Side-chain swaps in a minibinder against a DUF3240 protein

The target is a DUF3240 domain-containing protein from Alteromonadales.

Target sequence: MFSSSLVFTFIVPKKHKDDVIDQLMLSDIASGFNIFPIMGYSKKHSAFSLEEQVRGYKDMLKFEVVIEQCELEKLKEELKLLFTTIKIRYWTTTITETGHL

Starting binder sequence: GVNLSEEEKRQAFFILLQILKKMPELRKKHLAFVQKRSEISEKYYAIEGLSDEEREAKVRAELLERYPEHVKKIAKLLKKAIDKVLELRAKGLQ

A model of the two together, with the target as the first chain:
């Protein structure tokens, strides 16, 4: 039987870093999270600035948050309230086992 | 003023958040504030031609106008957090 834990992963533009950190640190759900700087390549350039269109990518951050399955919808709601105009790409990954050694 | 390194700024911010965890009513208000700050920031990011500094200034001004007592309260706690970081620096515990 798989654990009830999952990794909630989402990607935001780098400029939103502090708001996301504040949200996650203040939230009752997330006990911790990891942040990964990434270069977000896209075939659609409609949201890219002219500089970004020239270099071909956006500076983005990937967040990984370990949560319980029952917390997923509440976390999604909190993040929706944080972002009113941009769409946040996210996905979840099941966790077979988690713990501390 | 004292200049803080980027790491010291992060330390001060995390200390502030730990303080807020001990104050549940203020923490709830601050969570709502952060969500409103994000909404206001997105408005200004939609405006072309503003520098990052100009956008940050406009966001700060609007938040101060809308939530003056909350901004003041959080500023006091941030000062306490910064004082703690400076104490650790003086002791060499960074």
């Amino acid at each position: 039987m798989f654990s009830s834990s999952l990794v909630f992963t989402f990607i935001v533009p780098k400029k939103h870093k502090d708001d996301v950190i504040d949200q996650l640190m203040l939230s009752d759900i997330a006990s911790g999270f990891n942040i990964f700087p990434i270069m977000g390549y896209s075939k659609k350039h409609s949201a890219f600035s002219l500089e970004e269109q020239v270099r071909g990518y956006k500076d983005m951050l990937k967040f990984e948050v370990v949560i319980e399955q029952c917390e997923l919808e509440k976390l999604k709601e909190e993040l929706k309230l944080l972002f009113t105009t941009i769409k946040i790409r996210y996905w979840t990954t099941t966790i077979t086992e988690t713990g501390h050694l | 003023g004292v200049n803080l390194s980027e790491e010291e700024k992060r330390q001060a911010f995390f200390i502030l958040l730990q303080i807020l965890k001990k104050m549940p009513e203020l923490r709830k208000k601050h969570l709502a504030f952060v969500q409103k700050r994000s909404e206001i920031s997105e408005k200004y990011y939609a405006i072309e031609g503003l520098s990052d500094e100009e956008r940050e200034a406009k966001v700060r001004a609007e938040l101060l106008e809308r939530y003056p007592e909350h901004v003041k309260k959080i500023a006091k706690l941030l000062k306490k957090a910064i004082d703690k970081v400076l104490e650790l620096r003086a002791k060499g515990l960074q």

Every structure and binding outcome described here is a computer prediction rather than a measurement.

Trial 1. Can the Arg37→Val variant out-bind the starting design, our first baseline?

Prediction: No, it falls short. The swap replaces a long, positive side chain on the binder's second helix with a short, nonpolar one. Neither design can be placed reliably on the target, so contacts cannot explain the loss.

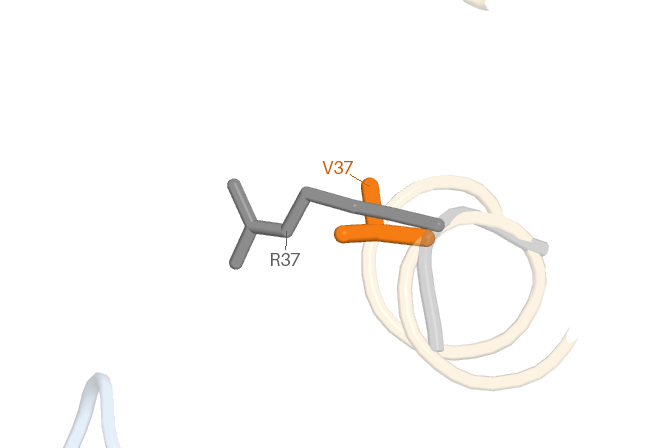
Arg37→Val with the old binder laid onto the new pose, the old side chain gray and the new one orange; target residues, blue in close-ups, are too distant to appear here. Each close-up shows one of several predicted models, with close polar atoms joined by dashes; the text follows the consensus of the predictions, so the two can differ.

Trial 2. Does the Arg27→Met variant bind the target more tightly than the baseline?

Prediction: No, computed binding is weaker. This swap also takes a positive charge off the second helix. The binding position is uncertain before and after, leaving no contacts to compare, and Arg27 stays.

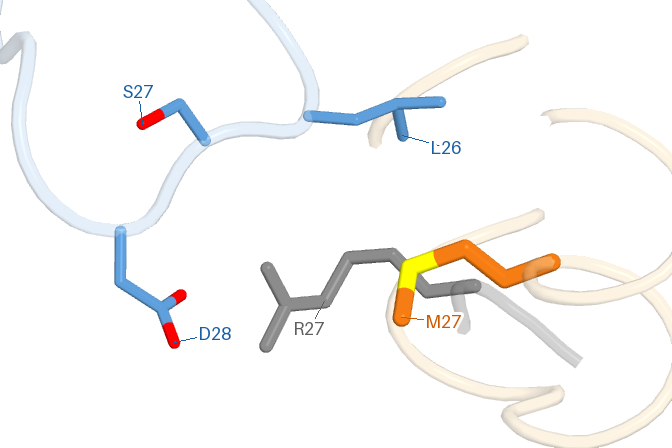
Arg27→Met beside target Leu26, Ser27 and Asp28.

Trial 3. Suppose we swap in Gln35→Lys. Is that an upgrade for binding?

Prediction: No, a downgrade. Here the second helix gains a positive charge, which suggests that overall charge is not the whole story. There is still no dependable model of the complex to show why, and the baseline stands.

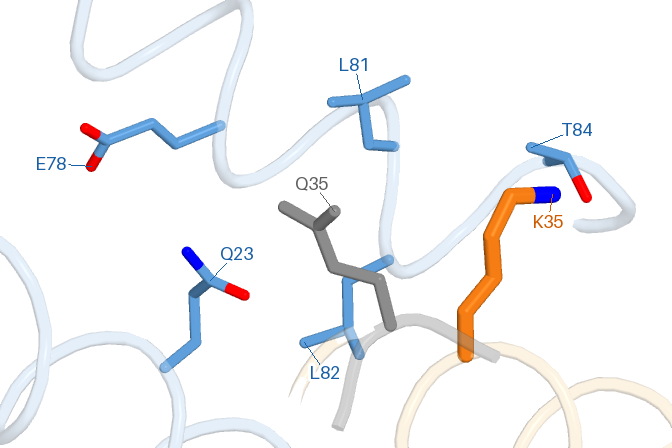
Gln35→Lys with target Gln23, Glu78, Leu81, Leu82 and Thr84.

Trial 4. Is Leu17→Trp a gain or a loss for binding?

Prediction: Seemingly a gain. The binder now takes up a well-defined position. Trp17, on its first helix, rests against target Ile21, Met25 and Leu26 and hydrogen-bonds to target Asp22. Tryptophan probably suits this spot because its broad ring covers a greasy patch while offering an NH group to the neighbouring acid, which leucine cannot do. This variant becomes the baseline.

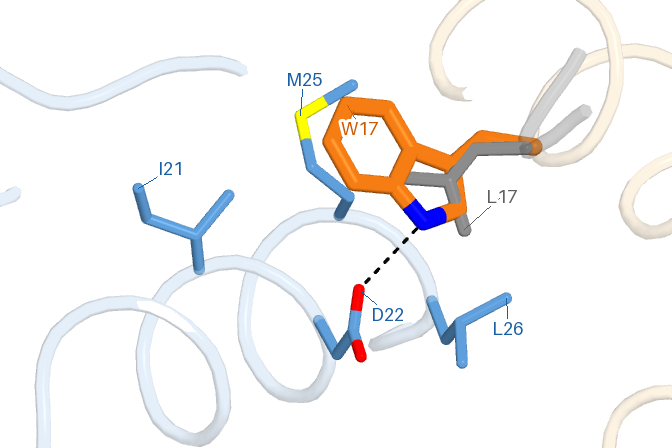
Leu17→Trp with target Ile21, Asp22, Met25 and Leu26.

Trial 5. Does Asn3→Glu weaken or strengthen the binder's grip?

Prediction: Neither, the modelled grip is essentially unchanged. Position 3 lies in a binder loop, where neither side chain makes lasting contact with the target. The swap is not kept.

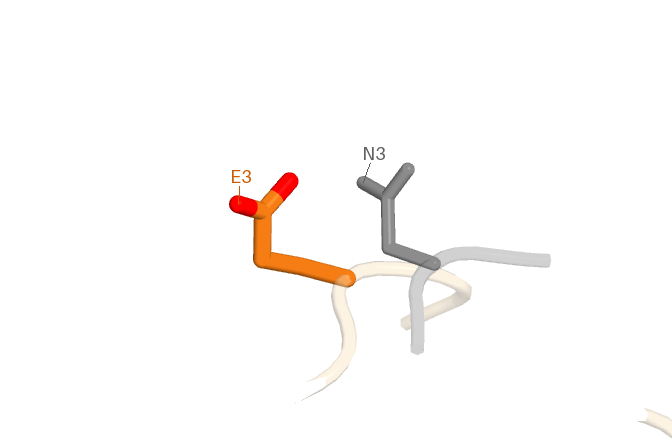
Asn3→Glu, with no target residue near enough to draw.

Trial 6. How does Phe13→Arg change the binder's engagement with the target?

Prediction: It strengthens engagement. Phe13, on the first helix, has no regular partner on the target. Arginine forms salt bridges with target Asp18 and Asp22, and also lies against Asp18 and hydrogen-bonds to its backbone. Matching this acidic patch appears to outweigh the contacts lost between binder Trp17 and target Leu26, and between binder Ser38 and target Asp19. Arg13 joins Trp17 in the baseline.

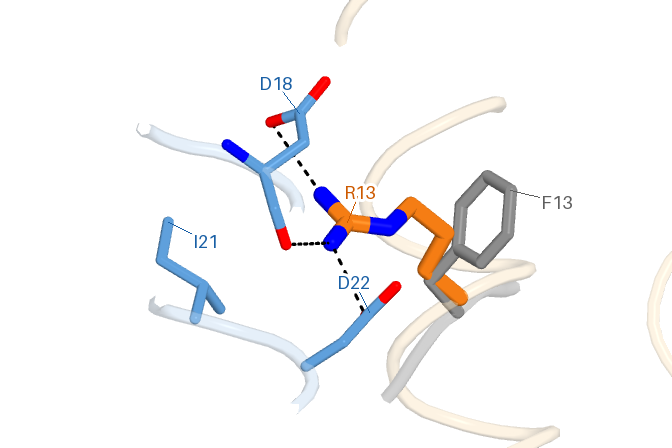
Phe13→Arg with target Asp18, Ile21 and Asp22.

Trial 7. Can the Arg13→Lys variant out-bind the baseline?

Prediction: No, it ties. Lysine keeps the salt bridge to target Asp22 but gives up the contacts with target Asp18. A positive charge near Asp22 may therefore be what counts most here. Arg13 stays.

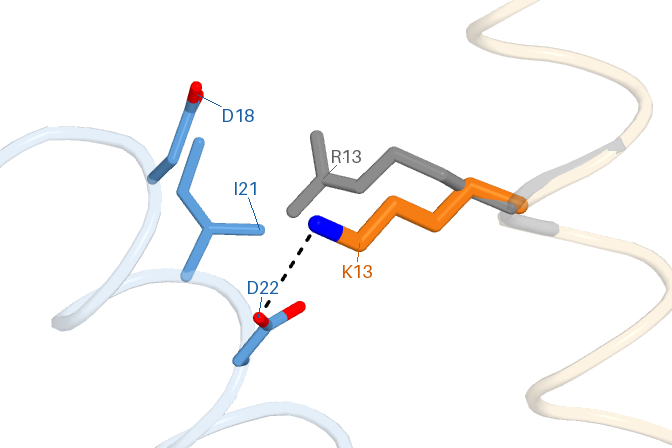
Arg13→Lys with target Asp18, Ile21 and Asp22.

Trial 8. Does the Gln35→Met variant bind more tightly than the baseline?

Prediction: No, computed binding is much weaker. Binder Gln35 hydrogen-bonds to target Gln23 and sits against target Leu81 and Leu82. Methionine keeps only the Leu81 contact, and binder Arg13 loses its bond to the backbone of target Asp18. The two side chains are similar in size, so the missing polar amide is a plausible cause. Gln35 is retained.

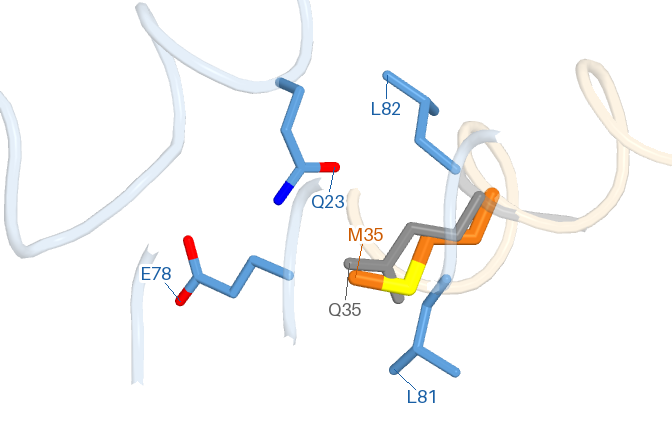
Gln35→Met with target Gln23, Glu78, Leu81 and Leu82.

Trial 9. Suppose we swap in Leu31→Tyr. Is that an upgrade?

Prediction: No, a large downgrade. Leu31, on the second helix, nestles against target Gln23 and Leu26. Tyrosine keeps those contacts, reaches target Ser27 and Glu78, and hydrogen-bonds to Gln23 and Glu78, while binder Trp17 gains packing against target Asp22. However, binder Gln35 loses its bond to Gln23, and binder Glu39 loses touch with target Thr84. The larger ring may disturb its neighbours' fit despite its own added contacts. Leu31 stays.

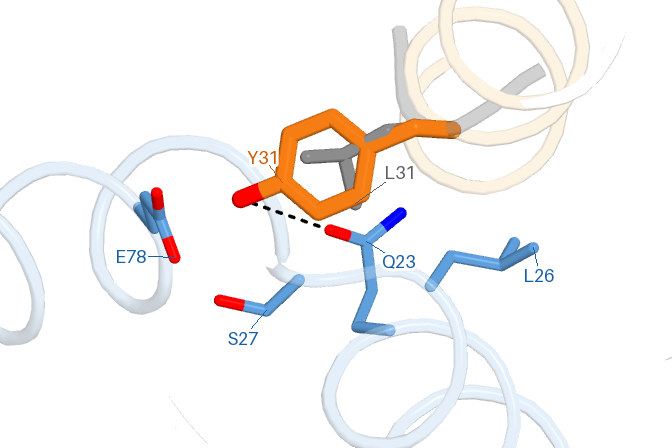
Leu31→Tyr with target Gln23, Leu26, Ser27 and Glu78.

Trial 10. Does Arg27→Phe weaken or strengthen the grip?

Prediction: It weakens it sharply. In the baseline, binder Arg27 forms a salt bridge with target Asp28, leans on target Leu26 and hydrogen-bonds to that residue's backbone. With phenylalanine, the binder can no longer be placed with confidence. Like methionine earlier, it lacks the charge to pair with Asp28, which may explain both losses. The swap is dropped.

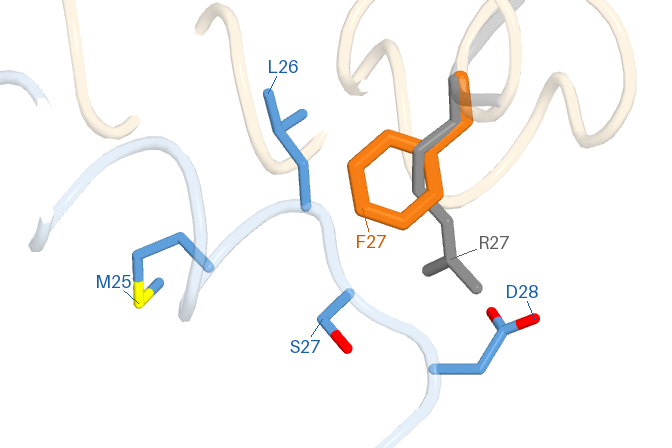
Arg27→Phe, with the variant laid onto the earlier design's pose, beside target Met25, Leu26, Ser27 and Asp28.

Trial 11. How does Glu39→His change engagement with the target?

Prediction: It strengthens engagement greatly. Glu39, on the second helix, touches only target Thr84. Histidine lies against target Phe83 as well and hydrogen-bonds to the backbone of target Leu81. Nearby, binder Glu42 trades packing against target Thr85 for contact with Phe83 and a bond to the backbone of target Ile86, and binder Ser38 regains target Asp19. A ring that can both pack and donate a hydrogen bond seems to seat the helix better along this target loop. His39 is carried forward.

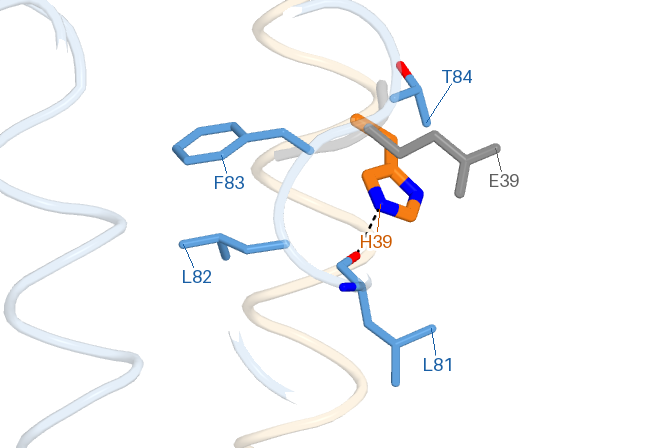
Glu39→His with target Leu81, Leu82, Phe83 and Thr84.

Trial 12. Is His30→Tyr a gain or a loss for binding?

Prediction: Seemingly neither, a wash. Both rings touch target Leu26 from the second helix, and tyrosine adds packing and a hydrogen bond with target Asp22. Binder Val34, His39 and Glu42 also gain contacts. Against that, binder Arg27 loses its bond to the Leu26 backbone, and binder Gln35 lets go of target Gln23 and Leu82. The changes may simply cancel, and His30 stays.

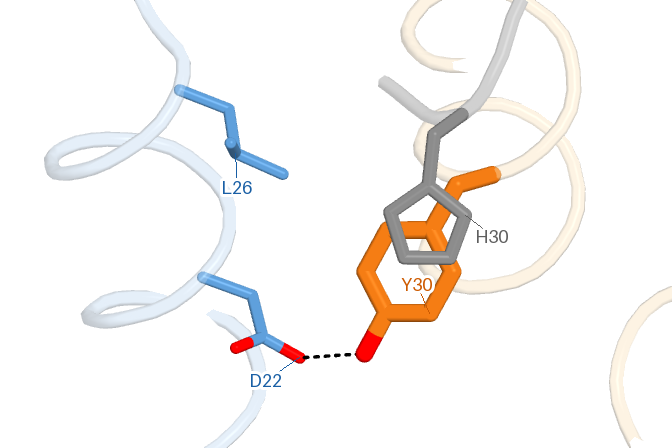
His30→Tyr with target Asp22 and Leu26.

Trial 13. Can the Tyr45→Asn variant out-bind the baseline?

Prediction: No, it ties. Tyr45, further along the second helix, rests on target Lys15 and His16 and hydrogen-bonds to the Lys15 backbone. Asparagine still touches Lys15 and bonds to His16 instead, while binder Glu42 gains packing with target His16 and Ile86. The aromatic ring looks dispensable, though the baseline keeps it.

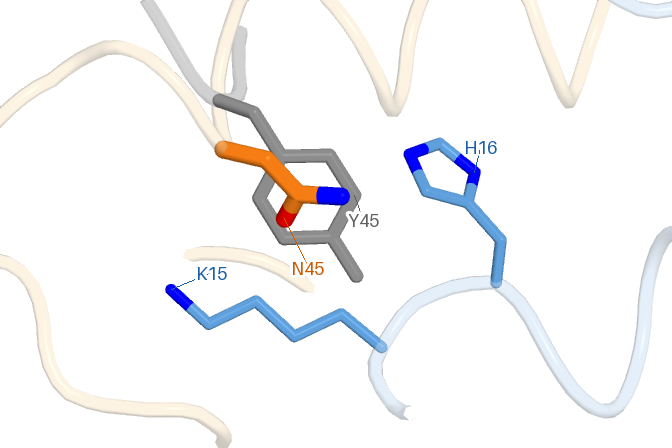
Tyr45→Asn with target Lys15 and His16.

Trial 14. Does the Gln35→Phe variant bind more tightly than the baseline?

Prediction: No, computed binding is weaker. Phenylalanine touches target Gln23, Glu78, Leu81 and Leu82 but cannot make glutamine's hydrogen bond to Gln23. Lysine, methionine and phenylalanine all lose here, suggesting that a neutral, polar side chain fits best. That bond may not be the whole reason, since the His30→Tyr variant loses it and still ties. Gln35 remains.

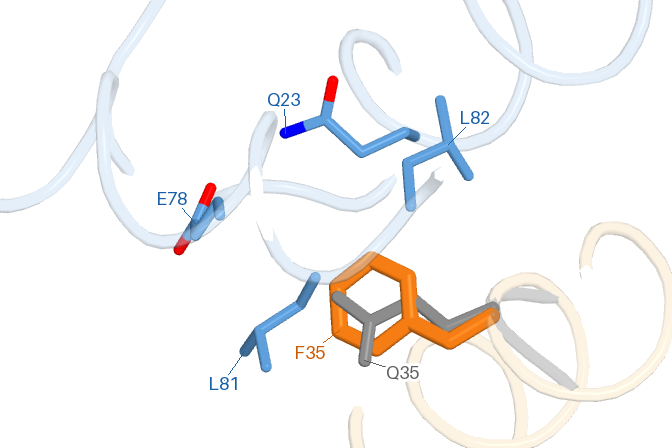
Gln35→Phe with target Gln23, Glu78, Leu81 and Leu82.

Trial 15. Suppose we swap in Arg37→Tyr. Is that an upgrade?

Prediction: No, a steep downgrade. Binder Arg37 forms salt bridges with target Asp19 and Asp22, whereas tyrosine merely rests against Asp19. The hydrogen bonds from binder Gln35 to target Gln23 and from binder Tyr45 to the backbone of target Lys15 also disappear. Together with the earlier loss for valine, this points to a need for positive charge here. Arg37 stays.

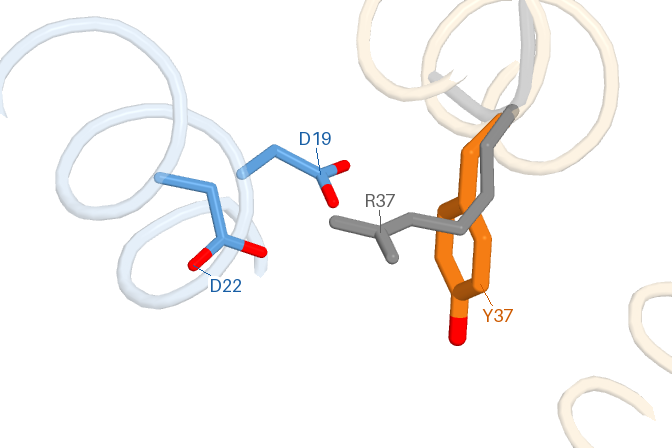
Arg37→Tyr with target Asp19 and Asp22.

Trial 16. Is Arg27→Lys a gain or a loss for binding?

Prediction: Seemingly neither. Lysine keeps the salt bridge with target Asp28, but not the packing against target Leu26 or the bonds to the backbone of Leu26 and Ser27. Binder Gln35 also slips off target Leu81. Since lysine ties where methionine and phenylalanine lose, charge is probably this position's main contribution. The baseline keeps Arg27.

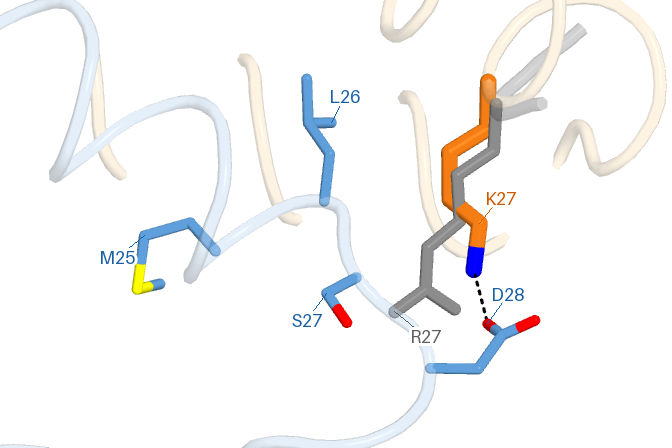
Arg27→Lys with target Met25, Leu26, Ser27 and Asp28.

Trial 17. Does Ser41→Arg weaken or strengthen the grip?

Prediction: It strengthens it. Ser41, on the second helix, only grazes target Asp19. The longer arginine forms a salt bridge with it and lies against target His16. Binder Ser38 gains a hydrogen bond to His16, and binder Val34 and Glu42 gain packing with target Asp19 and Ile86, respectively. Meanwhile, binder Gln35 loses target Leu82, and binder Tyr45 loses His16 and its bond to the target's Lys15 backbone. The new charge pair likely tips the balance, and Arg41 is kept.

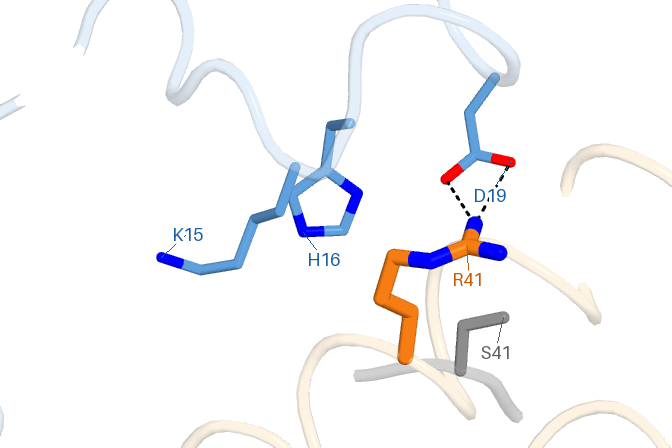
Ser41→Arg with target Lys15, His16 and Asp19.

The best design of the series carries Phe13→Arg/Leu17→Trp/Glu39→His/Ser41→Arg. It is predicted to bind far better than the starting design, with a confidently modelled interface.

Final binder sequence: GVNLSEEEKRQARFILWQILKKMPELRKKHLAFVQKRSHIREKYYAIEGLSDEEREAKVRAELLERYPEHVKKIAKLLKKAIDKVLELRAKGLQ

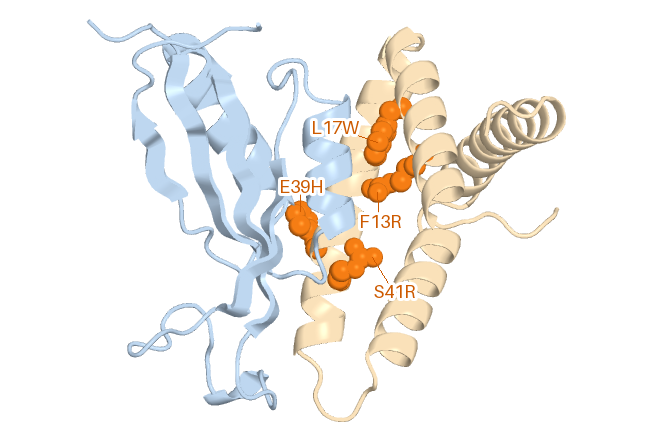
The whole final complex, with the target pale blue, the binder pale orange and the side chains that differ from the start as orange spheres.

So what does this target want from a binder? The predictions favor positive side chains facing its aspartates: binder positions 13, 37 and 41 around target Asp18, Asp19 and Asp22, and position 27 beside target Asp28. Arginine serves at each, and lysine does about as well at 13 and 27. They also favor rings that combine packing with a hydrogen bond in two places: tryptophan at 17, over target Ile21, Met25 and Leu26, and histidine at 39, against the target loop at Phe83 and Thr84.

Near target Gln23, the predictions favor keeping the binder's leucine at 31 and glutamine at 35, while positions 3, 30 and 45 each tolerate the one alternative tried. They argue against uncharged replacements at 27 or 37, tyrosine at 31, and lysine or nonpolar side chains at 35, even when the new residue touches more of the target.